Our target is a type 1 fimbrial protein from Pseudomonas.

Here is its sequence: MNRTYLVLAAATSAFVMSAAQASDGTINFSGQLTAQTCTTSVNGTSNVGTVTLPTFSIASLASAGATVGATNFTINLSGCQGTIATAAAIFEAGAGVDPTTQNIRNTGNATGVQLQLLDSNGAVIKAGDTSQTANTARTAVTGATAVLPYAVQYVASAATTAGTVVGSVTYSINYQ

And here is the starting minibinder: EEEEEDEELEELNRKYEEELRKYQEEFQKLLGGKHLIIFQGPPDVEDEEEYEEYQRQMFEQIKKLLEEYKKQ

Here is the predicted structure of the unmutated complex.
């Protein structure tokens, strides 16, 4: 007496529809709030800073990447509170900054020109870029004060045309 | 004649700086105190009319910049 059980293995082709994961990447946010503060002024004069560059012919800015007219300015820190070893300015994204080039936009009528920021080592500062906290040269804070040295220059993004150049950028201070 | 030109340029510079301060105050109200205004300086000119025309054009461009920030 042998009952042979035929086990019908029904191969159910289970289409496992992998649920698309809603997050293929992780965006990590980190930051810090501190009690460290200083009063700031541009060139030691006022909260509202102006920097005036010399006039140059478009021959000095004939092709993309050309630069001319580097002009020094300082951001002066005074009345610093809290324990601060070093500081650097952070030049912020906003209406005055071209997010593609990370230079200050020209709202004047010259074309192909922008304004480029430099740190005290002559390294380009990428306005609006978070890498500034790591890359911009820092200044020691001594006796509740510091003088942060910077420069700004004309930079060609393309062949330039003659006209006026005007730009603006906001800044904050990174304390360490 | 040179003294008269120096006095008139001096007065024109005072008016320029007063007007610039007014725009700086507007930028400060809009953006707070931590900003830079960066602009092309005057060409080396001795003519009052050329210097005055530079100032007029520059303030028109500064005004346009201020209006762009107001849209932000």
């Amino acid at each position: 007496m042998n009952r042979t059980y035929l086990v019908l293995a029904a191969a159910t082709s289970a289409f496992v529809m992998s649920a698309a994961q809603a997050s293929d990447g992780t965006i990590n946010f980190s930051g810090q709030l501190t009690a460290q503060t200083c009063t700031t002024s541009v060139n030691g004069t006022s909260n509202v800073g102006t920097v005036t560059l010399p006039t140059f012919s478009i021959a000095s800015l004939a092709s993309a990447g050309a630069t001319v007219g580097a002009t020094n300015f300082t951001i002066n820190l005074s009345g610093c509170q809290g324990t601060i070893a070093t500081a650097a300015a952070i030049f912020e994204a906003g209406a005055g900054v071209d997010p593609t080039t990370q230079n200050i936009r020209n709202t004047g009528n010259a074309t192909g020109v922008q304004l480029q920021l430099l740190d005290s080592n002559g390294a380009v500062i990428k306005a609006g870029d978070t890498s500034q906290t790591a890359n911009t040269a820092r200044t020691a804070v001594t006796g509740a004060t510091a003088v942060l040295p910077y420069a700004v220059q004309y930079v060609a993004s393309a062949a330039t045309t003659a006209g006026t150049v005007v730009g603006s950028v906001t800044y904050s201070i990174n304390y360490q | 004649e040179e003294e008269e030109e120096d006095e008139e340029l001096e007065e024109l510079n005072r008016k320029y700086e007063e007007e610039l301060r007014k725009y700086q105050e507007e930028f400060q109200k809009l953006l707070g105190g931590k900003h830079l205004i960066i602009f092309q300086g005057p060409p080396d000119v001795e003519d009052e009319e050329e210097y005055e025309e530079y100032q007029r054009q520059m303030f028109e461009q500064i005004k346009k910049l201020l209006e762009e920030y107001k849209k932000q």

The structures and binding effects that follow may be plausible, but all are computed rather than measured.

We begin with F39L, on the binder's strand. F39 lies against the target's T50, T52 and V166, and its backbone pairs with V51 and L53. Predicted binding is essentially unchanged, so the starting design remains the parent, the design we build on. The leucine sits elsewhere, pairing with target G167 in a hydrophobic pocket formed by V51, I104, L115 and V152. The strand can apparently adopt more than one register, or alignment with the target's strands.

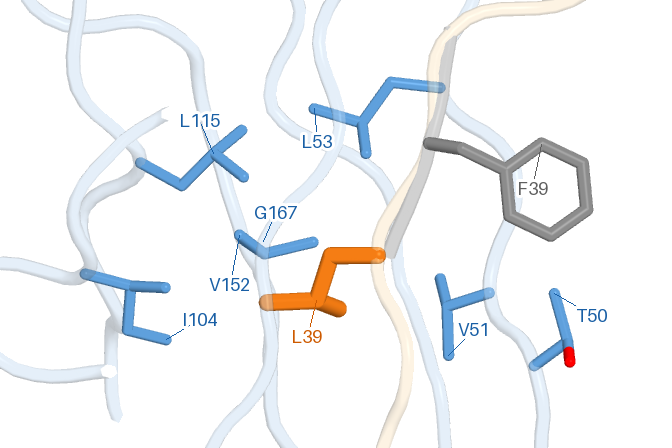
F39L, with the old side chain gray, the new one orange and target residues, including V51, I104 and L115, blue. These views use one predicted model apiece and draw its polar contacts as dashes; some don't hold up in repeat predictions, and the text doesn't count them.

Next comes F27V, in the binder's first helix, where the phenylalanine only grazes target S168. The variant is expected to bind about as well as the parent, and we leave it behind. The pose shifts and the valine finds no lasting partner, which suggests that little depends on this ring here.

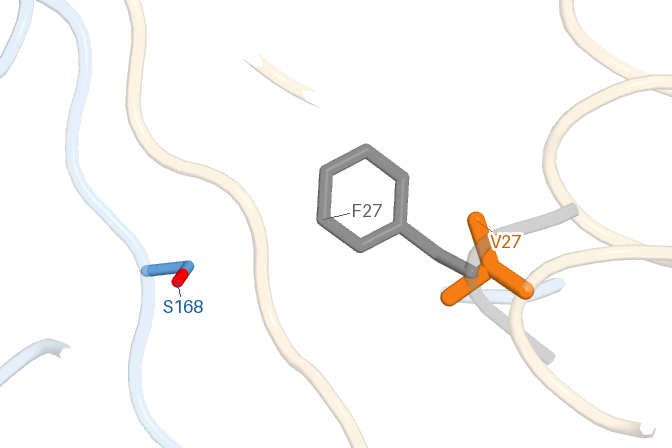
F27V beside target S168.

Back on the strand, F39W enlarges the ring that rests on target T50, T52 and V166. Predicted binding stays level, and the parent stands. Tryptophan enters the same pocket as leucine, also reaching target F73, L117 and V169. Binder L36 loses its contact with target V42, however, so gains and losses may cancel.

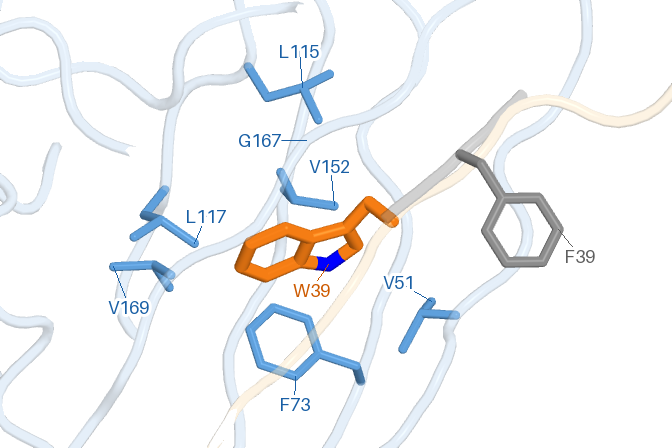
F39W with target F73, L115, L117 and V169.

Now consider L36Y. This strand leucine nestles among target V42, F73, F91, V169 and Y171. There is no real change in predicted binding, so we keep the parent. The pose moves, leaving tyrosine against target T170 alone, while binder H35 gains hydrogen bonds to target T40 and Y171. That rearrangement may make up for the lost packing.

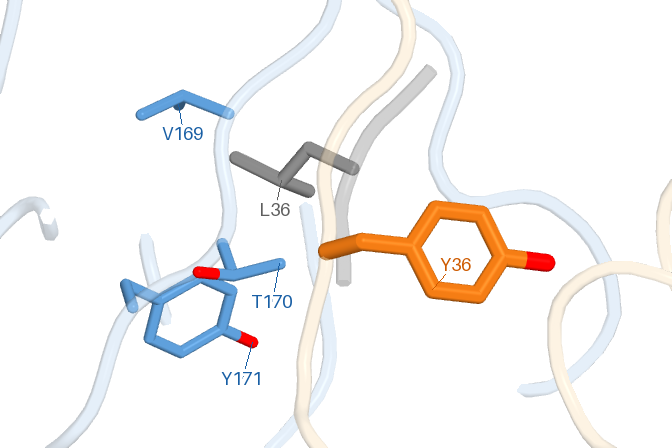
L36Y near target V169, T170 and Y171, with the old binder laid onto the new pose.

The next step combines two replacements, F39G/I62T. F39 contacts target T50, T52 and V166, while I62, in the binder's second helix, just brushes V166. This variant is expected to be a weaker binder and is dropped. No reliable pose emerges. Glycine may make the strand too flexible, but we cannot separate the two replacements.

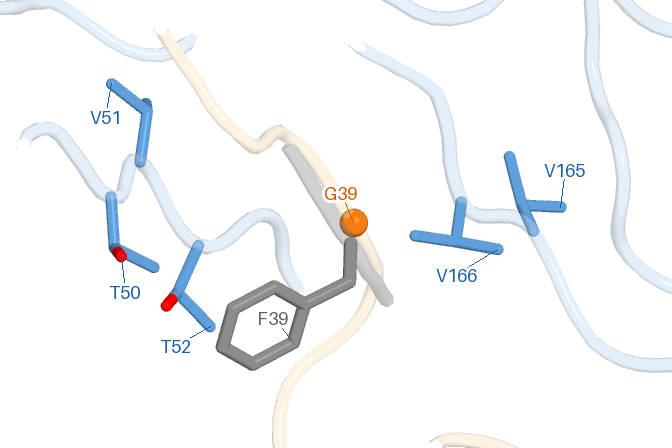
F39G with target T50, T52 and V166.

What about H35L? The histidine, at the start of the binder's strand, leans on target T170. Predicted binding is about the same, and the parent stays. In a shifted pose, leucine touches target T40, N47 and Y171, taking over the backbone bond to Y171 from binder K34. It looks like an even trade.

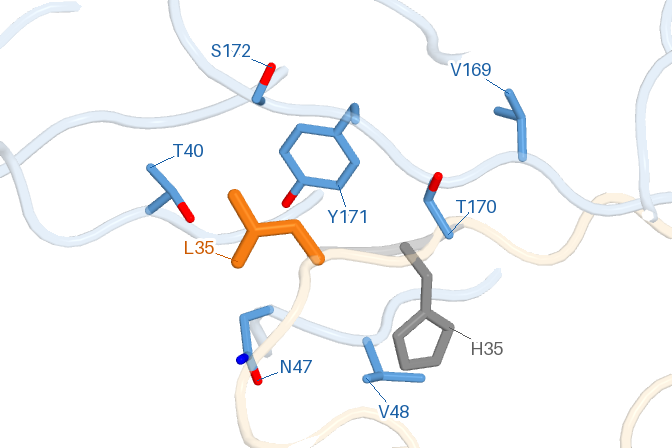
H35L with target T40, N47 and Y171.

We turn to I38V/I62F. The strand's I38 reaches target L115 and V152, and I62 has its glancing contact with V166. The pair leaves predicted binding much as it was and is not retained. Valine keeps both pocket contacts and adds target L53, while phenylalanine makes no persistent contact. The pocket seems to be served about equally either way.

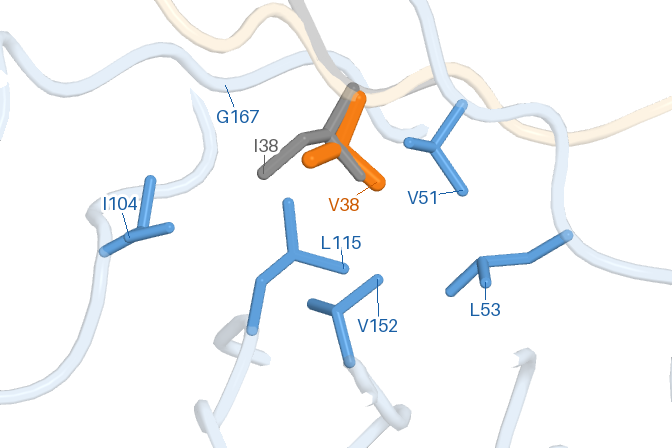
I38V with target L53, L115 and V152.

Q61E puts a charge on the binder's second helix, where glutamine meets target G108 and V166. Binding is predicted to be unchanged, so glutamine stays. The glutamate lies against target T164 and V166 without forming a salt bridge, which may be why the charge adds nothing.

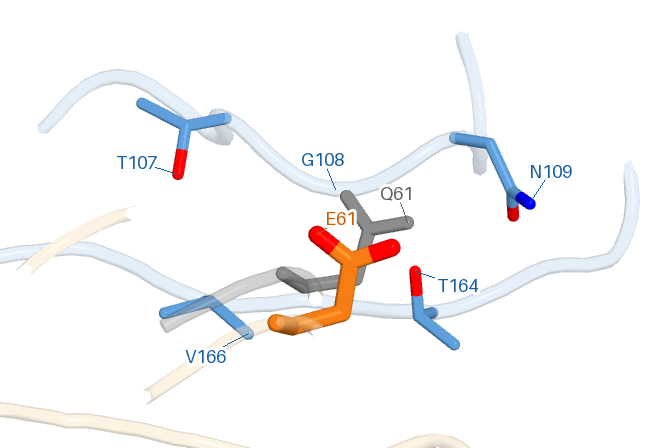
Q61E with target G108, T164 and V166.

At the far end of the binder's strand we have Q40M. The glutamine hydrogen-bonds to the backbone of target V165 through both its own backbone and its side chain. Predicted binding is improved, and this becomes the parent. Methionine rests on target T50 and pairs with V51 and L53, the place F39 held before. The strand has slid by one residue, putting binder F39 in the hydrophobic pocket, H35 against target T40, and K34 in a salt bridge with target E92. Methionine plausibly favors this register because it cannot make glutamine's side-chain bond and packs well at its new site. Similar shifts in earlier steps bring no gain, so the side chains filling each site probably matter too.

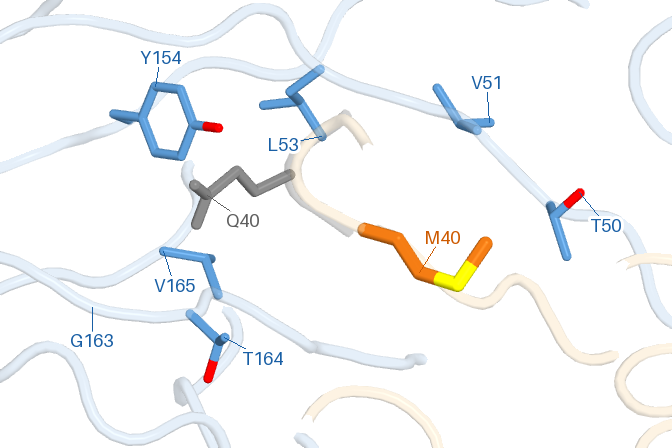
Q40M with target T50, V51, L53 and V165.

On this parent we try H35W. The histidine now touches target T40 and Y171 and hydrogen-bonds to T40. The result is a weaker predicted binder, which we discard. Tryptophan preserves the packing and the backbone pairing with Y171, but the bond to T40 goes, as does the backbone bond between binder L36 and target N47. Extra bulk seems a poor substitute for these bonds. The neutral H35L step fits that reading, since its parent has neither bond to lose.

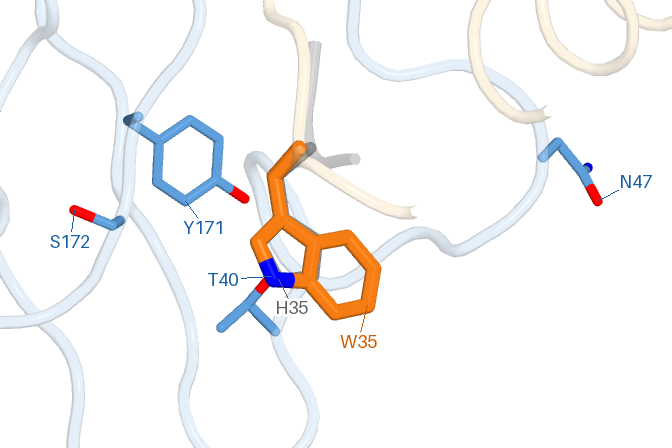
H35W with target T40, N47 and Y171.

Next is M58I, in the second helix, where methionine lies across target T164 and V166. This design is expected to be a stronger binder and takes over as parent, carrying Q40M/M58I. Yet isoleucine only skims V166, and nothing is gained elsewhere. The contacts do not explain the improvement.

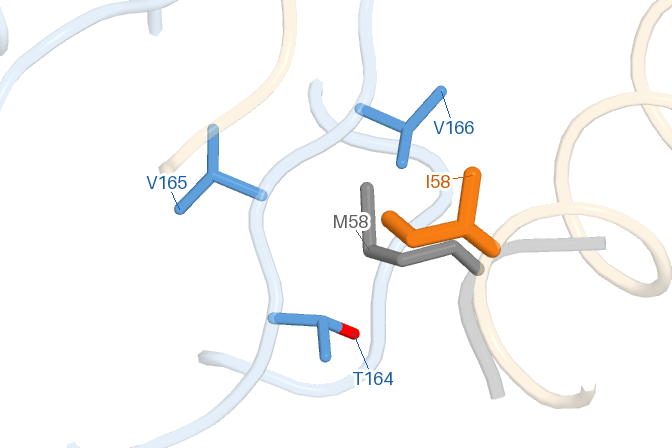
M58I with target T164, V165 and V166.

K34R/L65R introduces two arginines. K34, in the loop before the binder's strand, forms the salt bridge with target E92, and L65, in the second helix, sits against target S168. Predicted binding is sharply reduced, and the parent is kept. R34 maintains the bridge, and R65 hydrogen-bonds to target S168 and the backbone of A95. But binder F39 loses packing against target G167 and V169, and binder L20 parts from target T50. The new polar contacts may come at the expense of a close fit, though we cannot assign that to either arginine alone.

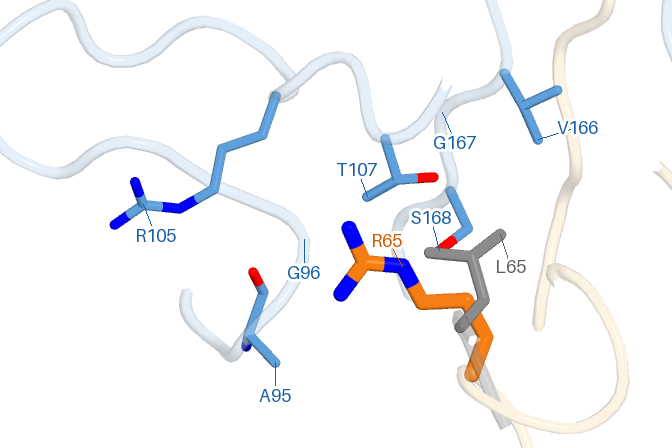
L65R with target A95, G167 and S168.

Now take F39I. In this parent the phenylalanine is surrounded by target V51, L53, F73, I104, L115, V152, G167 and V169. The variant is expected to be a much weaker binder, so F39 stays. Isoleucine keeps the backbone bond to G167, but its side chain reaches only L115 and V152. A short, branched residue probably leaves much of the pocket empty. The neutral leucine and tryptophan steps are different comparisons, against a parent with F39 outside the pocket.

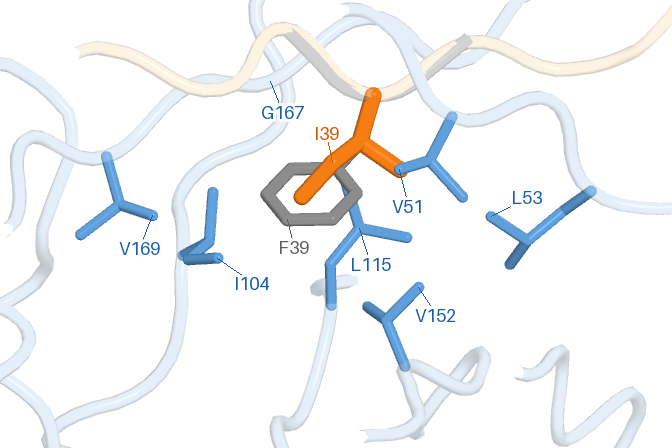
F39I with target V51, L115, V152 and V169.

Our next pair is K34R/Q61G. K34 bridges to target E92, while Q61 touches target G108 and V166 and hydrogen-bonds to T164. Predicted binding improves, and both replacements join the parent. Arginine holds the bridge and adds a hydrogen bond to target T170, and the glycine backbone bonds to target T107. Binder Y54 now reaches target T164, and binder Q57 bonds to target N109. Removing a side chain may let the helix settle closer, although neither replacement is tested alone.

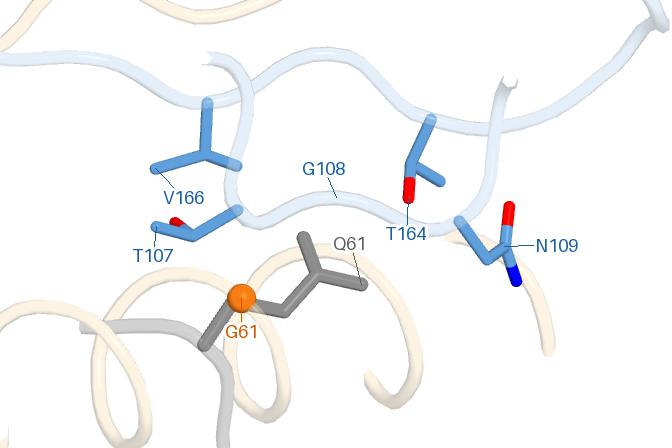
Q61G with target T107, N109 and T164.

With L36T/L65R we change strand and helix together. L36 pairs with the backbone of target N47 and G49 and touches V48 and S168, while L65 rests on target T107 and S168. Predicted binding is reduced, and we keep both leucines. Threonine retains the pairing but loses S168. Arginine bonds to the backbone of target R105 but also approaches its positive charge, a possible cost despite a new salt bridge from binder E68 to R105. Both steps containing L65R fare worse, which casts suspicion on it without isolating it.

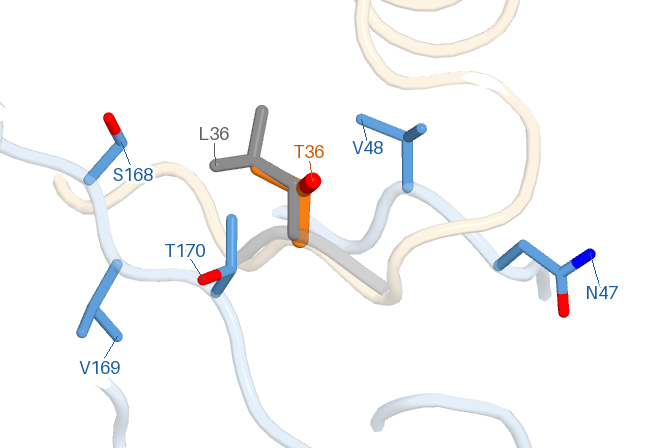
L36T with target N47, V48 and S168.

We revisit H35W on the current parent, whose histidine still bonds to target T40 and lies against Y171. The variant is expected to bind more weakly and is set aside. Tryptophan touches target T40, N47 and Y171 but again lacks the hydrogen bond to T40, supporting the idea that this bond matters.

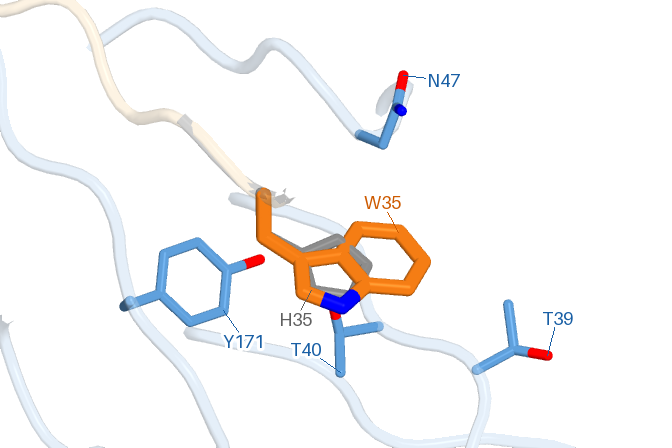
H35W with target T39, T40, N47 and Y171.

The best design overall therefore carries K34R/Q40M/M58I/Q61G. It is predicted to bind far better than the start, with a confidently modelled interface.

Its sequence is: EEEEEDEELEELNRKYEEELRKYQEEFQKLLGGRHLIIFMGPPDVEDEEEYEEYQRQIFEGIKKLLEEYKKQ

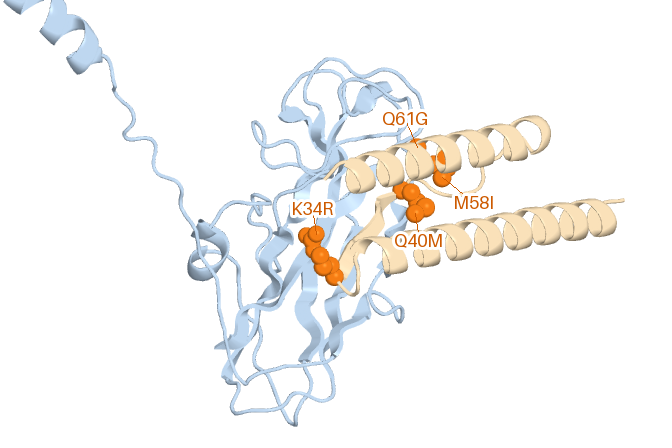
The final complex, with the target pale blue, the binder pale orange and the side chains that differ from the start as orange spheres.

So what does this target want? The predictions favor a binder strand, running from position 35 to 40, that pairs its backbone with target strands on both sides. Its inward side chains are hydrophobic: I37 meets target V42, V51, F73 and Y171, and the large ring of F39 fills the pocket around target I104, L115 and V152. Nonpolar L36, I38 and M40 cover target V48 and T50. At the strand's entrance the preference turns polar, with histidine at 35 for target T40 and a positive residue at 34 for target E92.

Along the binder's second helix, the predictions favor isoleucine at 58, leucine at 65 and, at least alongside R34, glycine at 61. They argue against tryptophan at 35 and against isoleucine at 39 once that position occupies the pocket. More tentatively, because each comes only with a second replacement, they also disfavor glycine at 39, threonine at 36 and arginine at 65.